The starting design is a 65-residue minibinder that lays two helices and an N-terminal loop across the strands of a YmaF-like protein from Sporomusa. Structures and binding effects here are all computed, not measured, and reflect how a prediction judges each interface.

Target sequence: MSEETQRQHYYVETDYENIEHNHAFITIVDVACDHQHGILGTTGPAIYSGHSHFHRICVLTTSDPKGGPIHWHIVDVVTGPAIEVAGDEHTHQFCGETSCVLGHAHSFNSTTDTAPEKKKCDCDHKEKDCDHKDCDHDHKGCKREDD

Starting binder: NLFNEKFTKRQAYRLFRRALRFGERLTRLFMRQFFRQQKLSPEEQREFKERVAKRFGVPISYLAQ

Predicted complex (target, then binder):
């Protein structure tokens, strides 16, 4: 009988109302120095800008590449803008390079899992943002071991 | 910071559905990383492996170790 009152979810419906959410992600970085690492985690909260939003990804890679010395890299990037997918869900592309460790880094280019983003689910303004401007496919490689 | 954020059950299962496409070795690698990041107890780890195995039709031994 208890405290069912705390299950009450409500939807805040306003123009440009931010919906708090995050995204899960899992991928493998590109090969460098004859090995690769995995990346998995959840993003930070939405960062709203203009007509879209972004998320920060900040995780450590897996640390045990087969046949190599134990090490890991830092992944700290901001995703591209929201990309609408079926229903009321969206995803984000993320790409870039890991930190440089032991004289190398790895590039990556993947997408997050989906999450809901709806406030006014009957939005007729359906302009699709297909530009992944945060994904210049060149993040300078591993040449910045020090600033 | 982001290493302490919990996955929802939906997120975790969808993540490992995707992980299985990388093959057995990488799925085990991802599962190990997931357990470390989420600081799961041995009991929680066993329960999660059992649920993944059941949900996706793989034998539990596929996820062992």

The binder's first helix runs over the target's Ala24 to Ile28 and forms salt bridges with its Glu89 and Asp113. The second helix covers the target's Leu40 and Thr62, while the loop reaches Thr42 and Cys58. Each variant is compared with the parent sequence, the best design up to that point.

The first change, F30E, replaces a second-helix ring that rests against the target's Ile26, Ile28, Gly38 and Leu40. It is expected to hurt binding badly. The variant finds no convincing placement, probably because a charged carboxylate sheds water poorly and cannot cover this greasy patch.

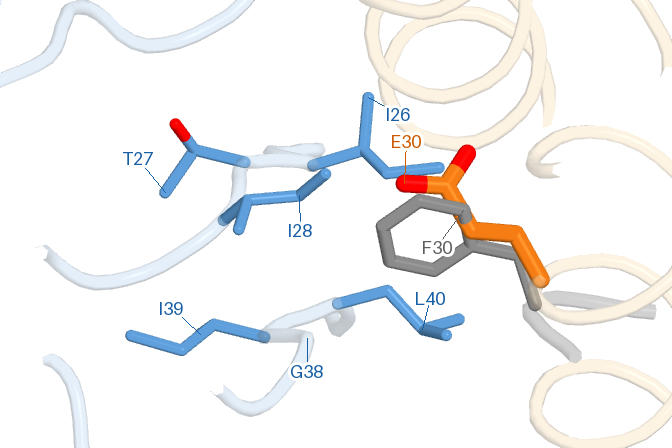
F30E overlaid on the parent's pose near target Ile26, Ile28 and Leu40, with the old side chain gray, the new one orange and target residues blue. Dashes in these pictures mark polar contacts in a single prediction; the text goes by what most predictions agree on, which may be fewer bonds.

Next door, L29R swaps out a leucine that touches the target's Thr62. The prediction is that it hurts. Arginine hydrogen-bonds to the target's Ser63 backbone and meets Pro65, but the binder shifts, costing its Phe34 a contact and its Gln37 a hydrogen bond with target Leu40. The new bond apparently does not repay those losses.

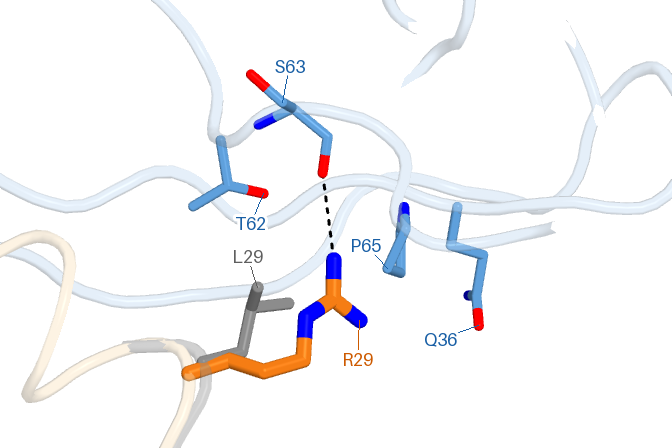
L29R beside target Thr62, Ser63 and Pro65.

L15K alters a first-helix leucine nestled against the target's Phe25, Ile26 and Leu40. This should hurt severely, and no reliable pose emerges. Burying a charge among nonpolar side chains is the likely problem.

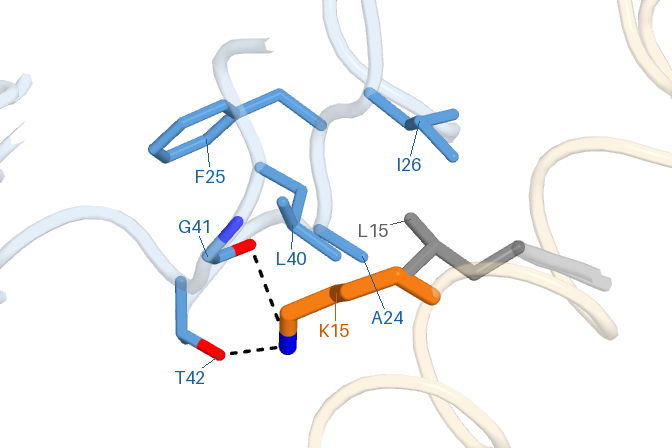
L15K with target Phe25, Ile26 and Leu40.

In the second helix, Q33R replaces a glutamine lying against the target's Leu40 and Thr62. Predicted binding is hurt sharply. Arginine keeps only Leu40, and as the binder slides, its Gln11 loses a hydrogen bond to target Asn22. A longer, charged side chain may fit poorly here.

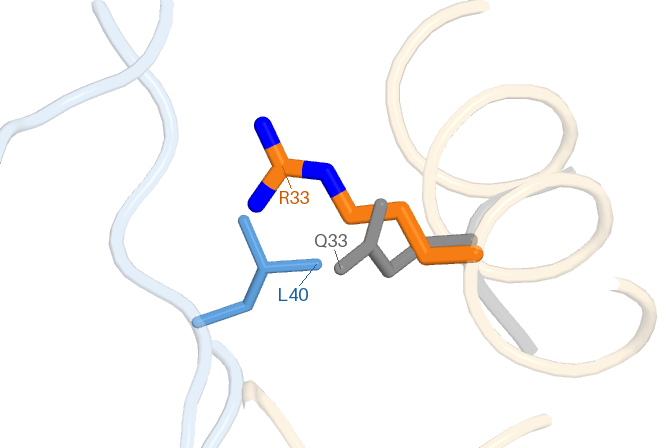
Q33R near target Leu40, with the old binder overlaid on the new pose.

F30Y/F34M changes two binder rings that share the target's Leu40, with Phe30 also spanning Ile26, Ile28 and Gly38. Together they are expected to hurt. The binder settles differently, with Tyr30 touching only Ile26 and Met34 making no lasting contact. The added hydroxyl or the missing ring could be responsible.

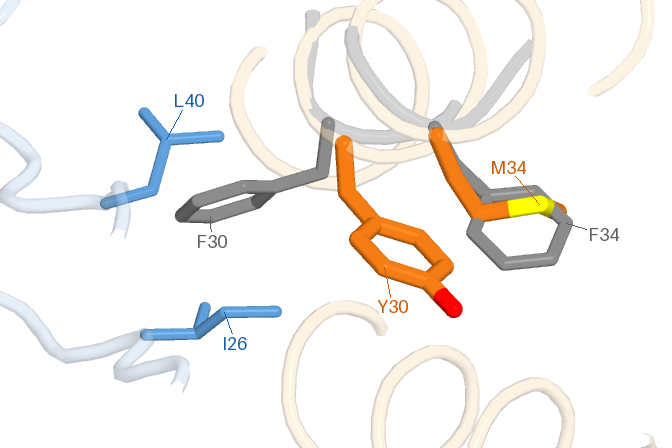
F30Y/F34M near target Ile26 and Leu40, with the old binder overlaid on the new pose.

L26M exchanges a second-helix leucine that leans on the target's Ile28. This change is expected to help, and it enters the parent sequence. Methionine still touches Ile28, but a shift brings the binder's Phe22 to target Thr27 and its Arg25 to target Lys66. The flexible chain may let the helices settle more comfortably.

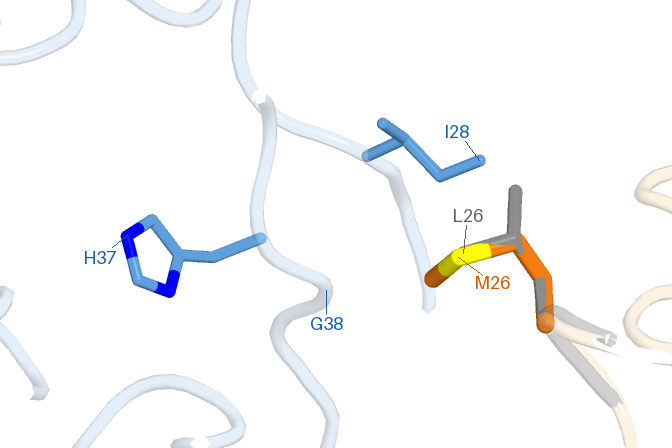
L26M by target Ile28, His37 and Gly38, with the old binder overlaid on the new pose.

R18K shortens a first-helix arginine that lies along the target's Ile26. Predicted binding hardly moves, so the parent stands. Lysine keeps that contact, presumably because either residue offers a nonpolar stem.

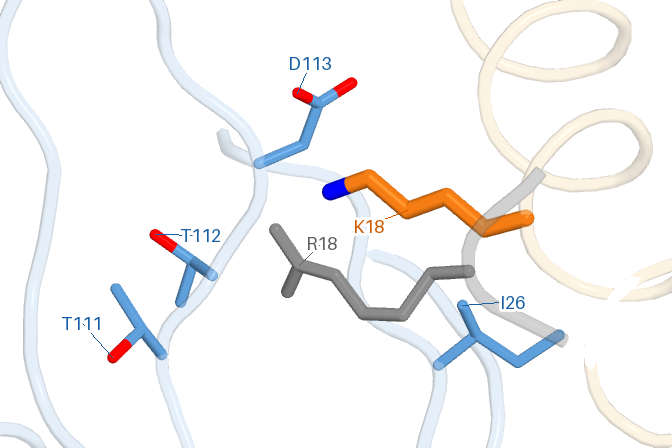
R18K with target Ile26 and Asp113.

E5Y/L15I pairs changes in the loop and first helix. The binder's Glu5 only grazes the target's Thr42 and Thr43, while its Leu15 now touches Ala24, Phe25, Ile26 and Leu40. The pair is predicted to help, and both changes join Met26 in the parent sequence. Tyr5 spreads across the target's Tyr16, Ile19 and Thr43 to Pro45, and its backbone hydrogen-bonds to Thr42. Ile15 gives up Leu40, which the binder's Phe7 picks up. The broader loop contact is a plausible explanation, but neither change is tested alone.

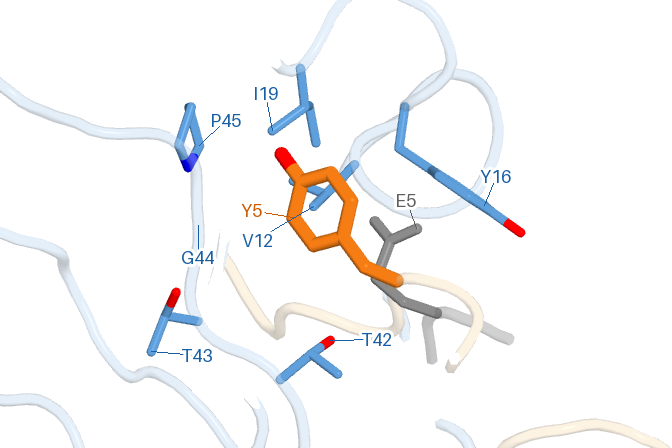
E5Y among target Tyr16, Ile19, Thr42 and Pro45.

I15Y puts a ring where the binder's isoleucine meets the target's Ala24, Phe25 and Ile26. The model expects it to hurt a great deal. Tyrosine trades Ala24 for Leu40, the pose shifts, and the binder's Arg10 loses its salt bridge to target Glu89. The site seems to prefer a compact, nonpolar side chain.

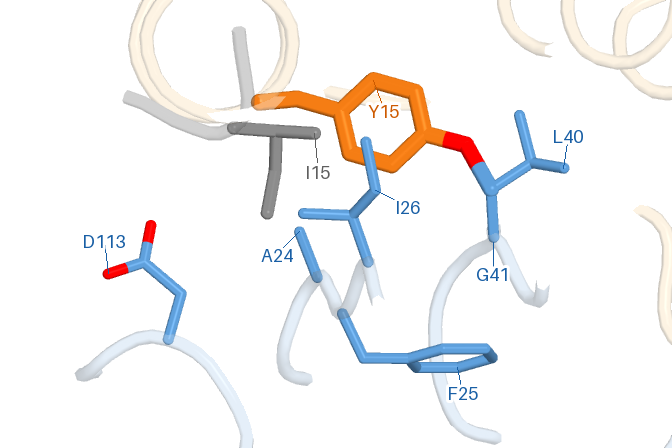
I15Y against target Ala24, Phe25, Ile26 and Leu40.

I15L/M26F restores leucine over that same target stretch and replaces the methionine on target Ile28. The predicted effect is neutral, and neither change is kept. Leu15 regains Leu40, while Phe26 holds Ile28 and adds the target's Gln36 and His37. Both substitutions appear tolerable, though their effects could cancel.

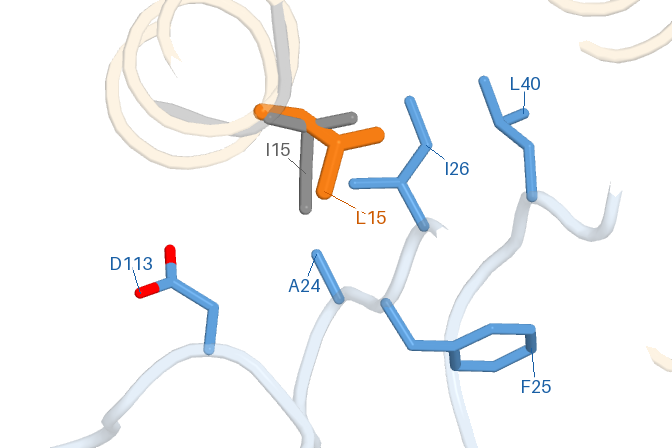
I15L with target Ala24, Phe25, Ile26 and Leu40.

Y5F/K39G removes the hydroxyl from the loop tyrosine spanning target Tyr16, Ile19 and Thr43 to Pro45, along with a lysine salt-bridged to target Glu13. Binding is expected to stay about the same, leaving the parent in place. Phe5 retains Thr43, Gly44 and the backbone bond to Thr42, while Gly39 makes no stable contact. Neither the hydroxyl nor that salt bridge looks essential.

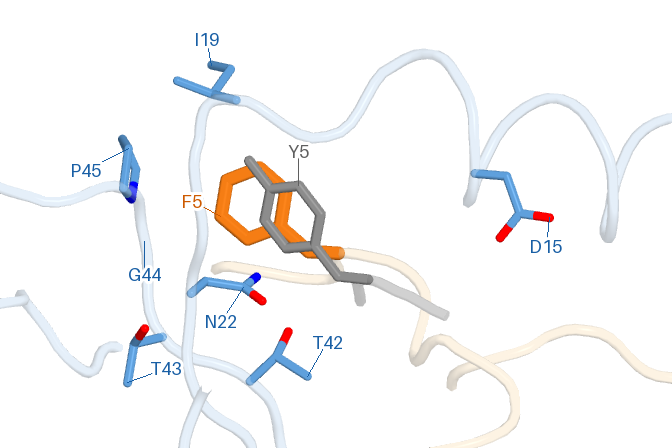
Y5F near target Ile19, Thr42, Thr43 and Gly44.

F7N replaces the loop phenylalanine sitting on the target's Ala24, Leu40, Gly41 and Thr42. By prediction, this hurts heavily. Asparagine has no persistent partner, and the binder adopts another pose. A small polar amide probably cannot replace the ring as an anchor.

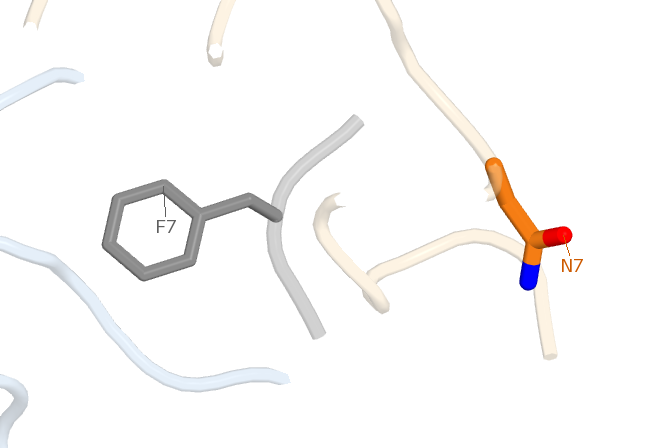
F7N, with the old binder overlaid on the new pose and no target residue close enough to draw.

R25V removes a second-helix arginine that touches the target's Pro65 and Lys66 and hydrogen-bonds to the Pro65 backbone. Little difference in binding is expected, and the parent keeps arginine. Valine loses touch with the target, suggesting that these contacts contribute little.

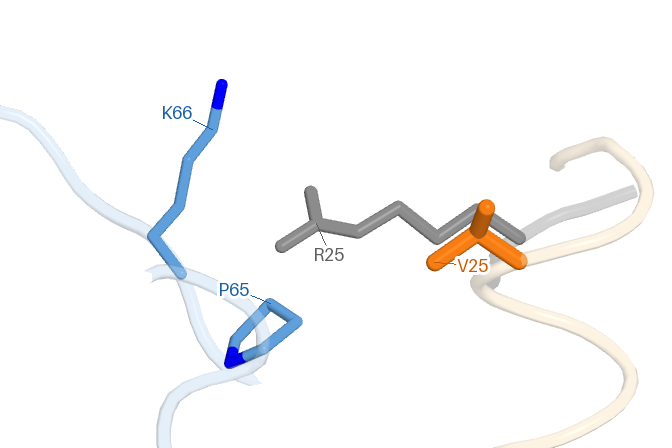
R25V beside target Pro65 and Lys66.

F3W enlarges a loop residue that meets the target's Gly44, Arg56 and Cys58, with a backbone hydrogen bond to Cys58. It is predicted neither to help nor to hurt, and is not adopted. Tryptophan touches only Cys58, so its extra bulk seems to offer nothing.

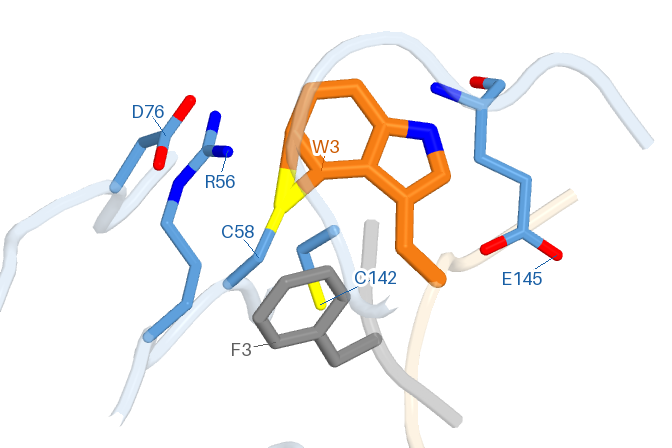
F3W near target Arg56 and Cys58, with the old binder overlaid on the new pose.

M26L returns the binder residue on target Ile28 to its original leucine. This is expected to hurt considerably. Leucine still reaches Ile28, but the binder shifts and its Leu2 comes away from the target's Cys58, Val59 and Leu60. The local contacts do not explain so large an effect, although its direction agrees with L26M.

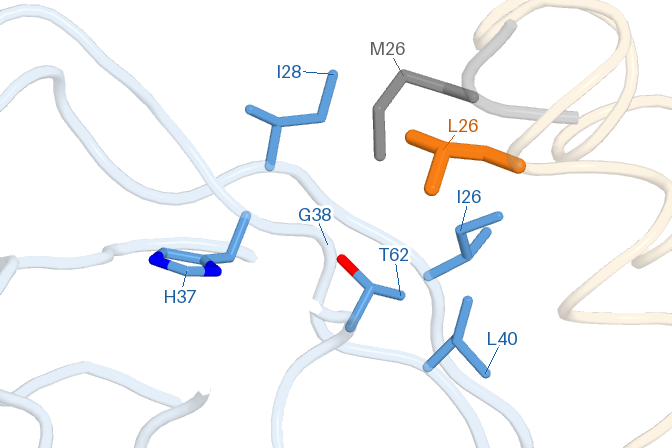
M26L with target Ile26, Ile28 and His37.

L2I/Y5M changes the loop leucine on target Cys58 to Leu60 and the tyrosine reaching from target Tyr16 to Pro45. Computed binding is essentially unchanged, so the parent remains. Ile2 keeps Cys58 and Val59, Met5 touches only Gly41, and the binder's Phe3 loses its backbone bond to Cys58. This part of the loop seems able to trade contacts cheaply.

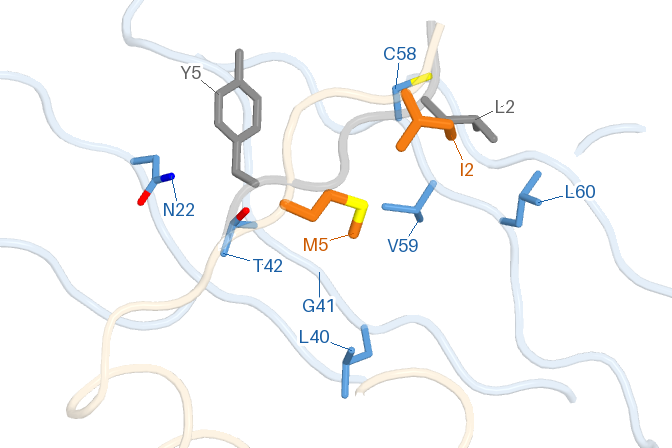
L2I/Y5M near target Gly41, Cys58 and Val59.

The best design carries E5Y/L15I/L26M. Its interface is confidently modelled, and it is predicted to bind better than the start.

Final binder: NLFNYKFTKRQAYRIFRRALRFGERMTRLFMRQFFRQQKLSPEEQREFKERVAKRFGVPISYLAQ

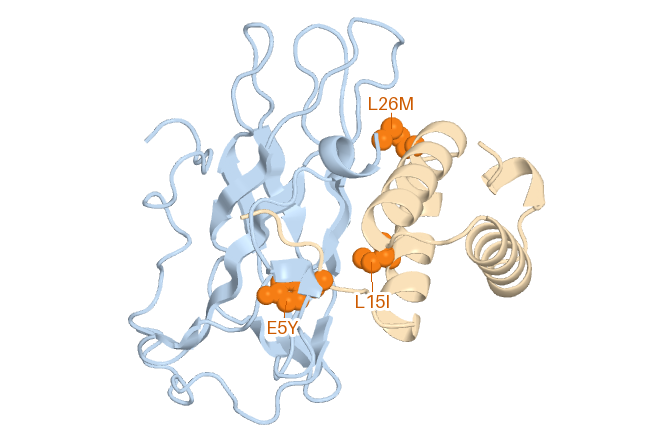
The final complex, with the target pale blue, the binder pale orange and the changed side chains as orange spheres.

For this target, the predictions favor nonpolar cover over Ala24 to Ile28 and around Leu40. On the binder, that means phenylalanine at positions 7 and 30, isoleucine or leucine at 15, and methionine rather than leucine at 26, where phenylalanine may also serve. Glutamine suits position 33. Tyrosine at 5 contacts the target broadly, though phenylalanine and methionine appear acceptable in the pairs tried.

Binder positions 3, 18 and 25 look more forgiving. The predictions argue against charge at 15 or 30, tyrosine at 15, asparagine at 7, arginine at 29 or 33, and the F30Y/F34M pair.